The target is acetolactate synthase from Marivivens, possibly just one domain of it: MPSGLSVTLHEVIAEEGLTRFRFIAPAIADLDYADVSADIATLCETVAIPSLDEGVEQVVISLSAEIVPFGETAPEITQFFDPFVIEDGRCMWEPF

The starting design is a 91-residue minibinder: SPRDARIRSLFEQIVAIFADKNNPQAEAAIAEIRSIIDKLLGGEISGREARKAAIQRVKENLAKLLALDISASEFQEILRKGKEIVRLLKQ

Here is the predicted structure of the unmutated complex.
């Protein structure tokens, strides 16, 4: 990863044109979003893009210091999320 | 004005998605968006560059909401309504 971060893909959730790639990275507990934003974009381009089903136009990349079940609130656990729009086989961060 | 009312209505519809989720990240992003919208619509932010920066902050906080653990239908609702809010703010 650009920051040297070690990440593990924990879960992939695929729903009608949206796919979420959920990663575990314990070291982010001590980091801010700015420290890992490039890593998140890299994960979209290198892990998500090759794995996408046909017709998927939206991707969410998440990093979590620990496993948090989808939909649960865990404010004590560091998590960073970025949404991407898939255009021409590329991850575009600007959904708005 | 009708434009301002529509912006606020669309925003409150997005807020409603998170009403019973008790998510502090959602609450923080919502509070930030509301503060900026209030200032933009109240004329407290003037000048092209200042307004552009404020709208960019709205986009950034909408993206935070979009990426939270929500259903695909909620994701599409936020995306659609958020795009319309941004379009109207730029008028």
């Amino acid at each position: 990863m650009p920051s040297g971060l070690s990440v593990t893909l924990h879960e992939v959730i695929a729903e009608e044109g949206l796919t979420r790639f959920r990663f575990i990275a314990p070291a982010i507990a001590d980091l801010d979003y700015a420290d890992v934003s490039a890593d998140i974009a890299t994960l979209c381009e290198t892990v998500a893009i090759p794995s996408l089903d046909e017709g998927v136009e939206q991707v969410v990349i998440s990093l979590s210091a620990e496993i948090v079940p989808f939909g649960e609130t865990a404010p004590e656990i560091t998590q960073f999320f970025d949404p991407f729009v898939i255009e021409d086989g590329r991850c575009m961060w600007e959904p708005f | 004005s009708p434009r301002d009312a529509r912006i606020r209505s669309l925003f409150e519809q997005i807020v409603a998605i998170f009403a019973d989720k008790n998510n502090p990240q959602a609450e923080a992003a919502i509070a930030e968006i509301r503060s900026i919208i209030d200032k933009l619509l109240g004329g407290e932010i003037s000048g092209r560059e200042a307004r552009k920066a404020a709208i960019q902050r709205v986009k950034e906080n909408l993206a935070k909401l979009l990426a939270l653990d929500i259903s695909a239908s909620e994701f599409q609702e936020i995306l659609r309504k958020g795009k319309e809010i941004v379009r109207l703010l730029k008028q």

The target site is a set of strands carrying nonpolar L18, V60, F81 and P83 beside polar E15, R20, R22 and Q58. Target loops flank it, with F70, G71, T73 and P75 in one and W93, P95 and F96 in another. The binder docks mainly through helices 3 and 4 and the loop joining them.

Every structure and binding effect described here is predicted by computation, not measured. Each design modifies the running best, initially the starting sequence, and substitutions are always in the binder.

## Design 1: L68→D

L68, in the connecting loop, rests against target F81 and hydrogen-bonds through its backbone to target R20. With aspartate, predicted affinity falls. D68 forms salt bridges with target R20 and R22 and touches F70, but both original contacts go, and binder A67 leaves target D82 and P83. The charge pairing apparently cannot repay those losses.

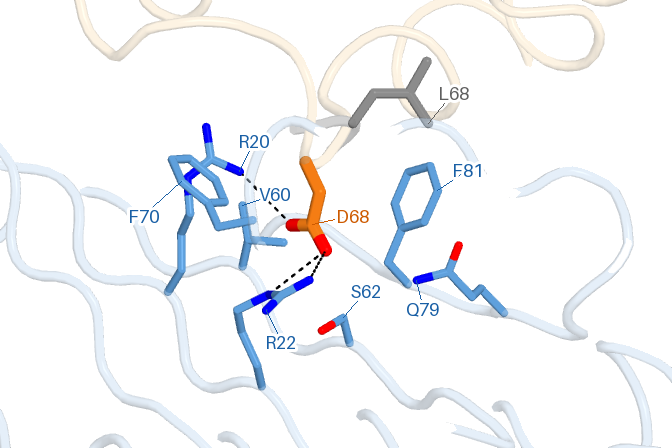
L68→D near target R20, R22 and F81, with the old side chain gray, the new one orange and target residues blue. Dashes in these pictures mark polar contacts in a single prediction; the discussion ignores those that don't recur across predictions.

## Design 2: Q25→V

Q25, on helix 2, only grazes target Q79 and F81. The valine version is predicted to bind more weakly. V25 makes no lasting contact, binder A67 loses its backbone hydrogen bond to target R20, and binder L68 leaves target F81. Glutamine may help seat the neighboring interface.

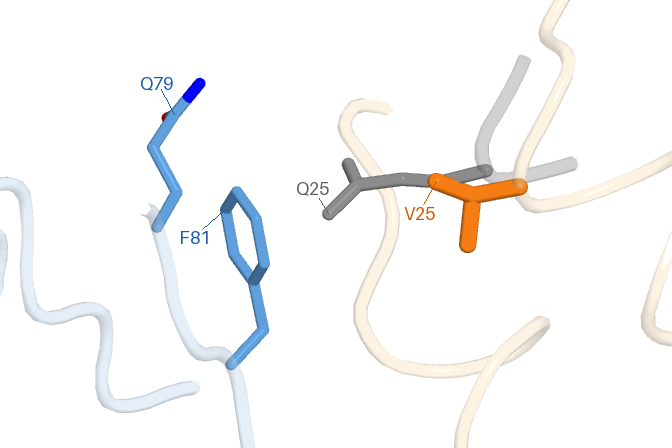
Q25→V beside target Q79 and F81.

## Design 3: L79→V

L79, on helix 4, lies against target P95 and F96. Shortening it is predicted to destabilize the complex. V79 only brushes those residues and target Q58. Despite some new packing elsewhere on the helix, leucine's extra reach seems to matter.

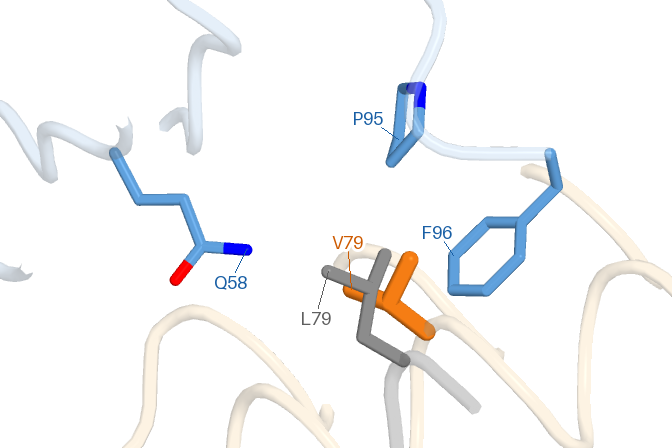
L79→V with target Q58, P95 and F96.

## Design 4: F75→L

F75, also on helix 4, sets its ring against target L18 and Q58. Predicted affinity falls sharply with leucine. No reliable bound arrangement emerges, so there are no new contacts to inspect. A smaller, branched side chain probably cannot cover this strand surface as a flat ring does.

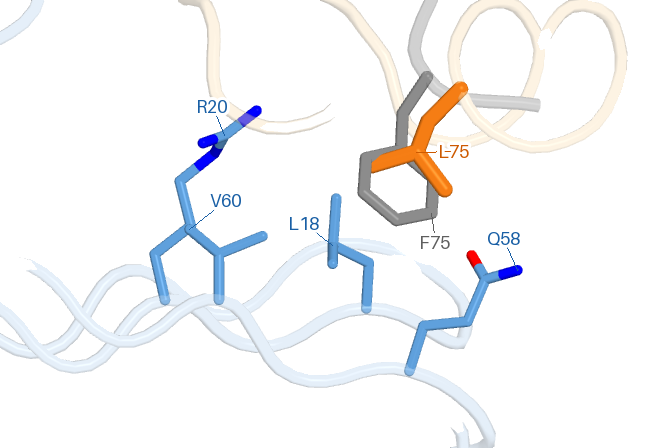
F75→L among target L18, R20, Q58 and V60.

## Design 5: F75→Y

The same ring, lying on target L18 and Q58, now receives a hydroxyl. This design is predicted to bind more tightly and becomes the running best. Y75 keeps the packing and adds a hydrogen bond to target Q58, plausibly suiting a patch that is partly nonpolar and partly polar. Elsewhere, binder E60 reaches target W93, and the backbone of binder K21 bonds to target T73 as binder P24 leaves it.

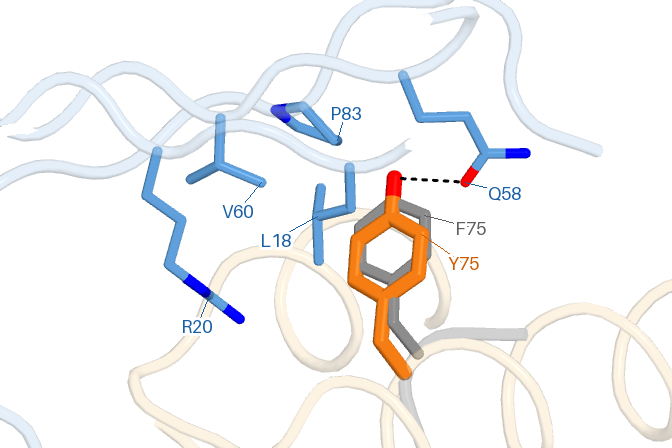
F75→Y with target L18, Q58 and V60.

## Design 6: L68→A

With Y75 carried forward, L68 still contacts target F81 by its side chain and R20 by its backbone. Trimming it to alanine lowers predicted affinity. The backbone hydrogen bond survives while the F81 packing disappears, suggesting that the side chain makes its own contribution.

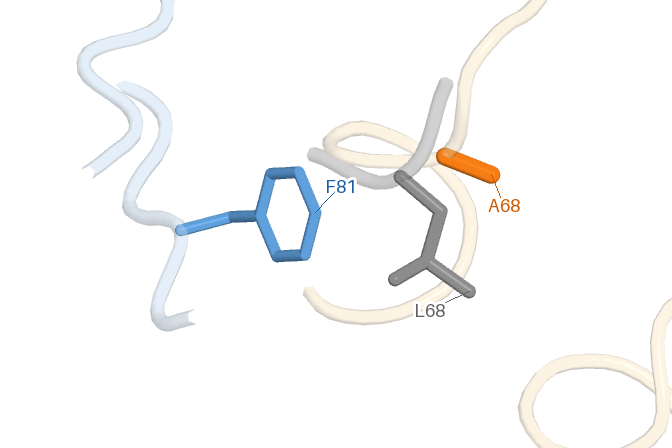
L68→A next to target F81.

## Design 7: K21→Y + P24→V + E60→D + L62→Y

The backbone of loop residue K21 bonds to target T73, and P24 on helix 2 touches target P75. On helix 3, E60 and L62 meet target W93 and F96, respectively. Together the substitutions are predicted to destabilize the complex severely. The binder can no longer be placed with confidence, and no single change can be blamed.

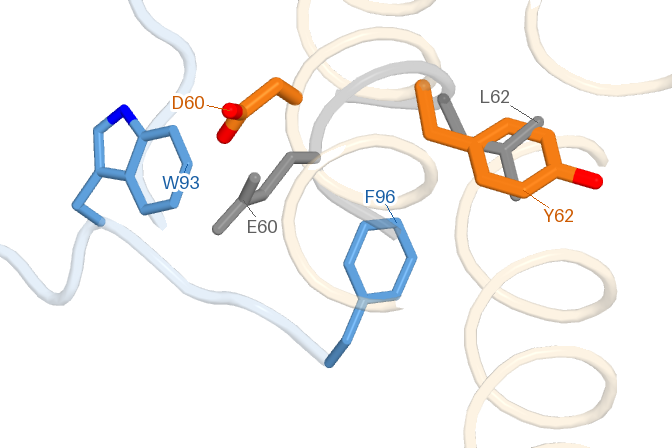
L62→Y and E60→D with target W93 and F96.

## Design 8: P24→W

P24, which touches target P75, now changes alone. Predicted affinity is about the same. W24 also lies against P75, and the backbone hydrogen bond to target T73 passes from binder K21 to N22. The large ring seems to find nothing more to grip, and the running best keeps proline.

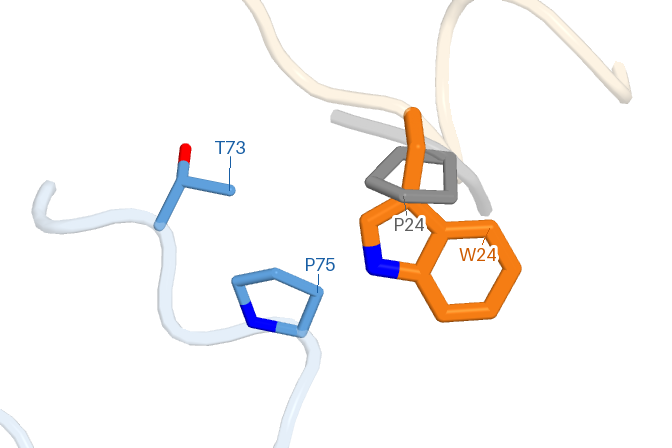
P24→W near target T73 and P75.

## Design 9: N22→Y + L68→P + L79→V + G82→V

Loop residue N22 skims target T73, and G82 on helix 4 skims target F96. L68 engages target R20 and F81, while L79 meets target P95 and F96. The combination is predicted to bind far more weakly, with no dependable docking geometry. L79→V is unfavorable alone in design 3, and proline may distort the connecting loop, but the contributions cannot be separated.

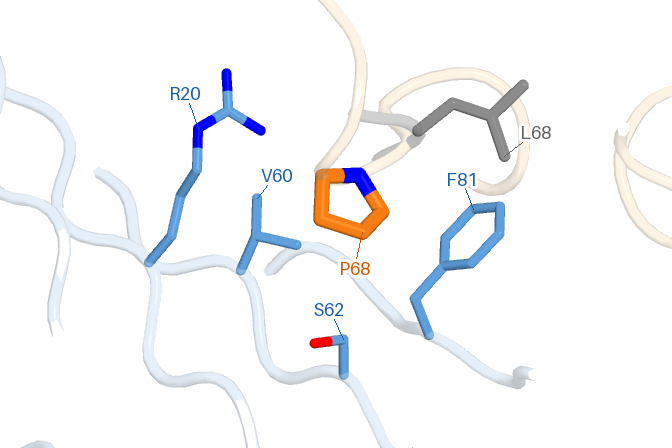
L68→P among target R20, V60 and F81.

## Design 10: L68→D

Aspartate again replaces the leucine contacting target F81 and R20, this time alongside binder Y75. Predicted affinity drops. D68 pairs with target R20 and R22, but the leucine's contacts vanish and binder D69 loses its salt bridge to R22. The adjacent acids may compete, adding to the cost of the lost packing.

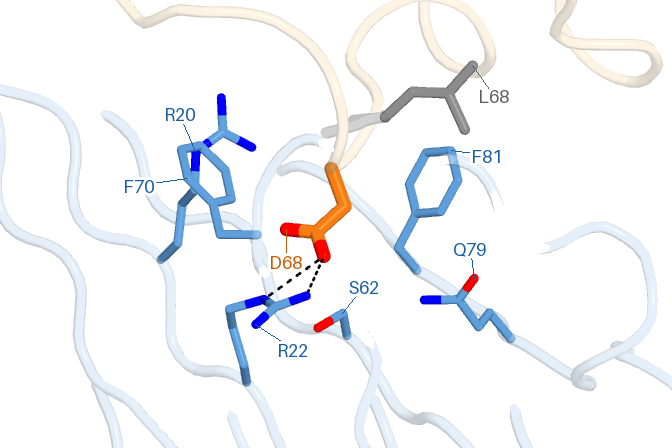
L68→D with target R20, R22, F70 and F81.

## Design 11: A67→F

A67 ends helix 3, nestled against target F81, D82 and P83, with its backbone bonded to target R20. Phenylalanine is predicted to destabilize the complex greatly. No trustworthy bound structure results. Most likely the ring cannot fit where a methyl group sits so close to the strands.

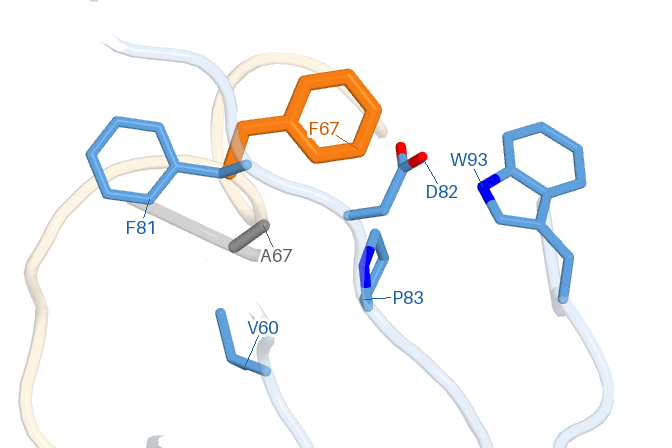
A67→F beside target V60, F81, D82 and P83.

## Design 12: A63→V

A63, a turn earlier on helix 3, touches target P83 and W93. Valine leaves predicted affinity essentially unchanged and is not kept. V63 extends to target P95 and F96, and binder D69 gains a salt bridge to target R20, but binder E60 loses target W93. The gains and the loss may cancel.

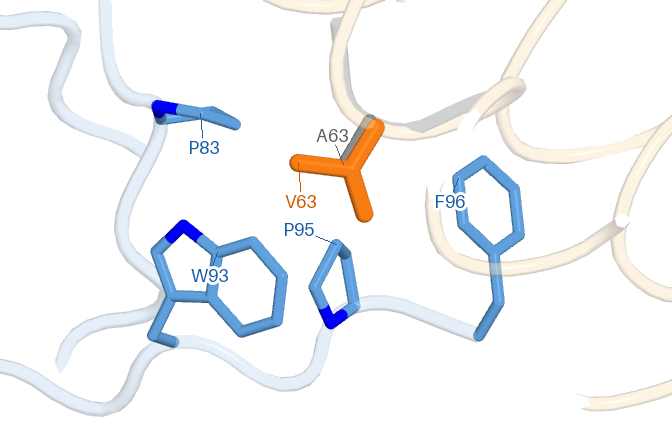
A63→V with target P83, W93, P95 and F96.

## Design 13: A67→T

Threonine modestly enlarges the alanine tucked against target F81, D82 and P83. Predicted affinity falls steeply. T67 keeps the backbone bond to target R20 but now leans on V60 and F81, while binder E60 and A63 both lose target W93. Even a small branch seems enough to shift the helix.

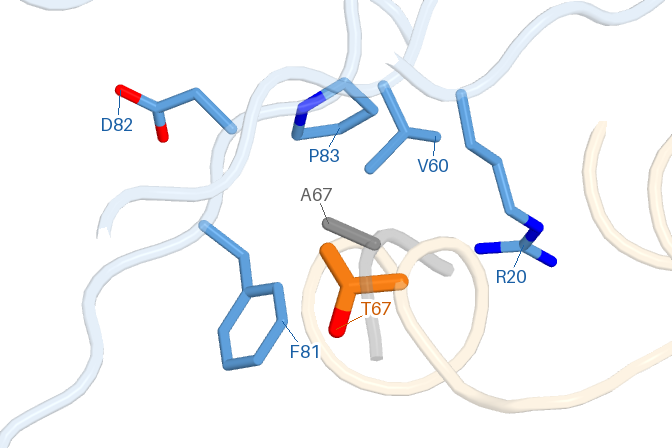
A67→T among target R20, V60, F81 and P83.

## Design 14: A63→K

A long, charged side chain replaces the methyl facing target P83 and W93. The design is predicted to bind more weakly. K63 retains those contacts and adds target P95, yet binder E60 and L68 lose target W93 and F81, respectively. Since valine is tolerated, lysine's length or charge probably suits this nonpolar patch poorly.

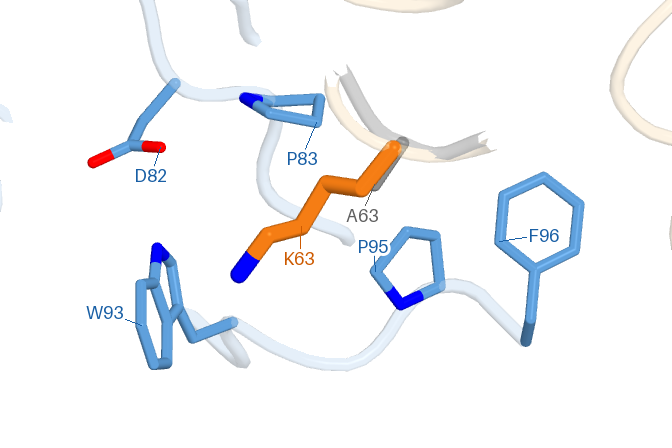
K63's substitution, A63→K, near target P83, W93 and P95.

## Design 15: A67→D

An acid takes the place of the alanine on target F81, D82 and P83. The result is a large fall in predicted affinity, and the binder's placement becomes uncertain. Burying a charge near target D82 may hurt, though crowding is the explanation that also fits phenylalanine and threonine.

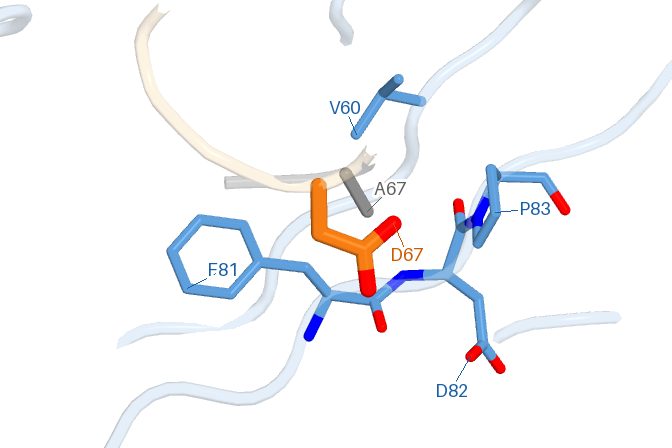
A67→D with target V60, F81, D82 and P83.

## Design 16: L68→F

An aromatic ring replaces the leucine that meets target F81 and R20. This is predicted to destabilize the complex. F68 preserves both the packing and the backbone hydrogen bond, so the contacts do not explain the result. Leucine's shape may simply fit the loop better.

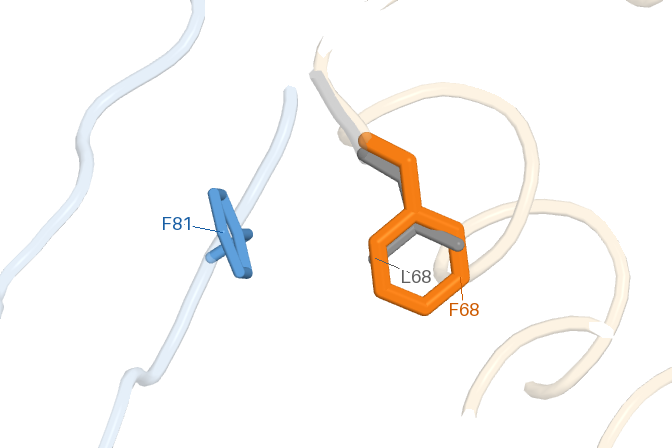
L68→F beside target F81.

## Design 17: I78→V

I78, on helix 4, makes only glancing contact with target F96. Predicted affinity rises with valine, and V78 joins Y75 in the running best. The contact remains marginal and no others change, so the interface offers no clear reason for the gain.

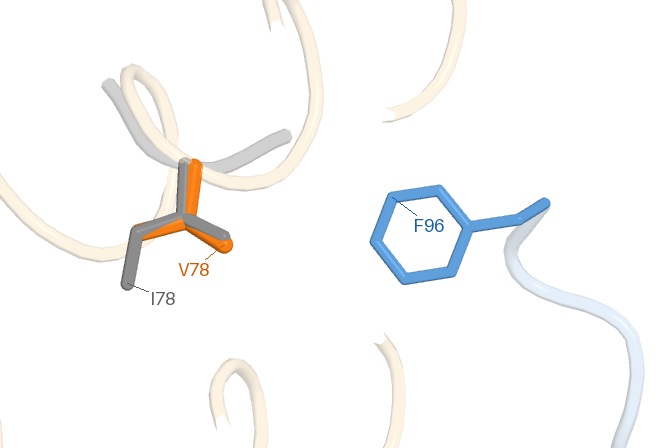
I78→V near target F96.

## Design 18: A5→R + N23→D + E32→Q + L66→I

A5 on helix 1 and E32 on helix 2 have no persistent target contact, and loop residue N23 grazes target T73. L66, on helix 3, lies against target P83, P95 and F96. The set is predicted to stabilize the complex and becomes the running best. I66 keeps target P83 and F96 but loses P95, binder A63 loses a contact with target F96, and the other changed positions gain nothing. These contacts do not explain the improvement, and no one substitution can take the credit.

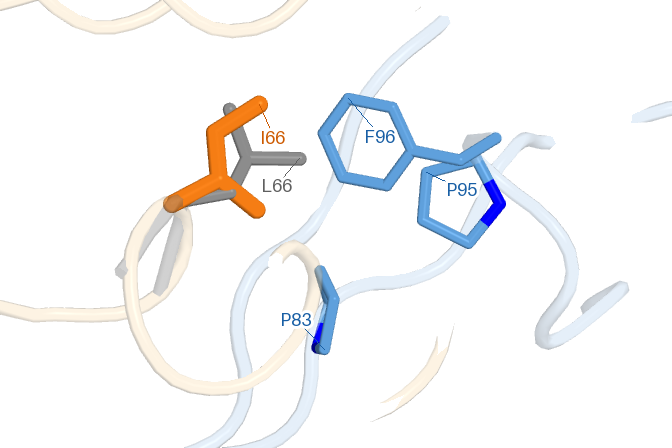
L66→I with target P83, P95 and F96.

## Design 19: A28→K

A28, on helix 2, does not consistently touch the target. Predicted affinity holds level with lysine. K28 finds no steady partner either, which probably explains the indifference, and the running best is unchanged.

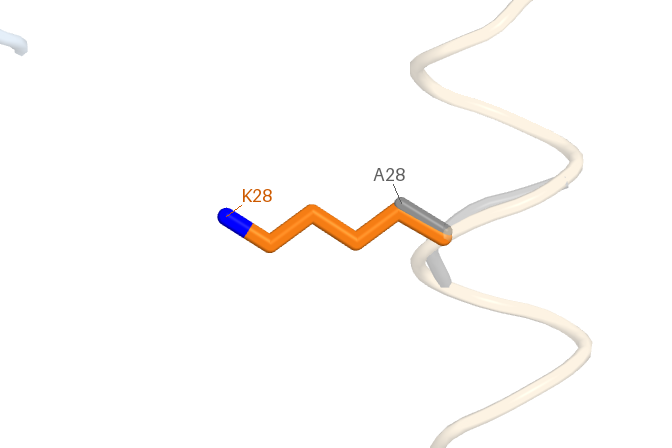
A28→K, with no target residue close enough to draw.

## The overall best design

Design 18 is the overall best, carrying A5→R + N23→D + E32→Q + L66→I + F75→Y + I78→V. It has a confidently modelled interface and is predicted to bind far more tightly than the start.

Its sequence is: SPRDRRIRSLFEQIVAIFADKNDPQAEAAIAQIRSIIDKLLGGEISGREARKAAIQRVKENLAKLIALDISASEYQEVLRKGKEIVRLLKQ

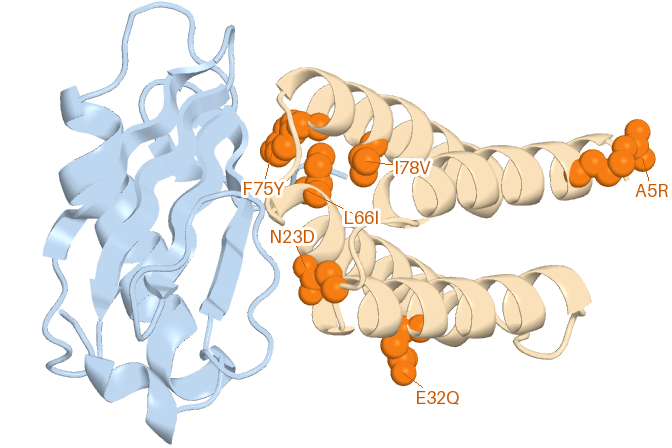
The final complex, with the target pale blue, the binder pale orange and side chains that differ from the start as orange spheres.

Against this target, the predictions favor a close fit around binder positions 67 to 70. The backbones of A67, L68 and I70 hydrogen-bond to target R20, while binder D69 pairs with target R20 and R22. Alanine at 67 and leucine at 68, both against target F81, outperform every replacement tried.

At binder position 75 they favor an aromatic ring over target L18 and Q58, preferably tyrosine, although its hydrogen bond to Q58 is absent from the final model. Around target P83, W93, P95 and F96, the favored binder surface is largely nonpolar: L62, alanine or valine at 63, I66, and the full reach of leucine at 79. Binder Q25 is also worth keeping, and in the final model it bonds to the backbone of target Q79 and touches F81.

The predictions argue against anything larger than alanine at 67, lysine at 63, valine at 25 or 79, and losing the ring at 75. They also disfavor trading the packing of L68 for salt bridges, however inviting the target's arginines look.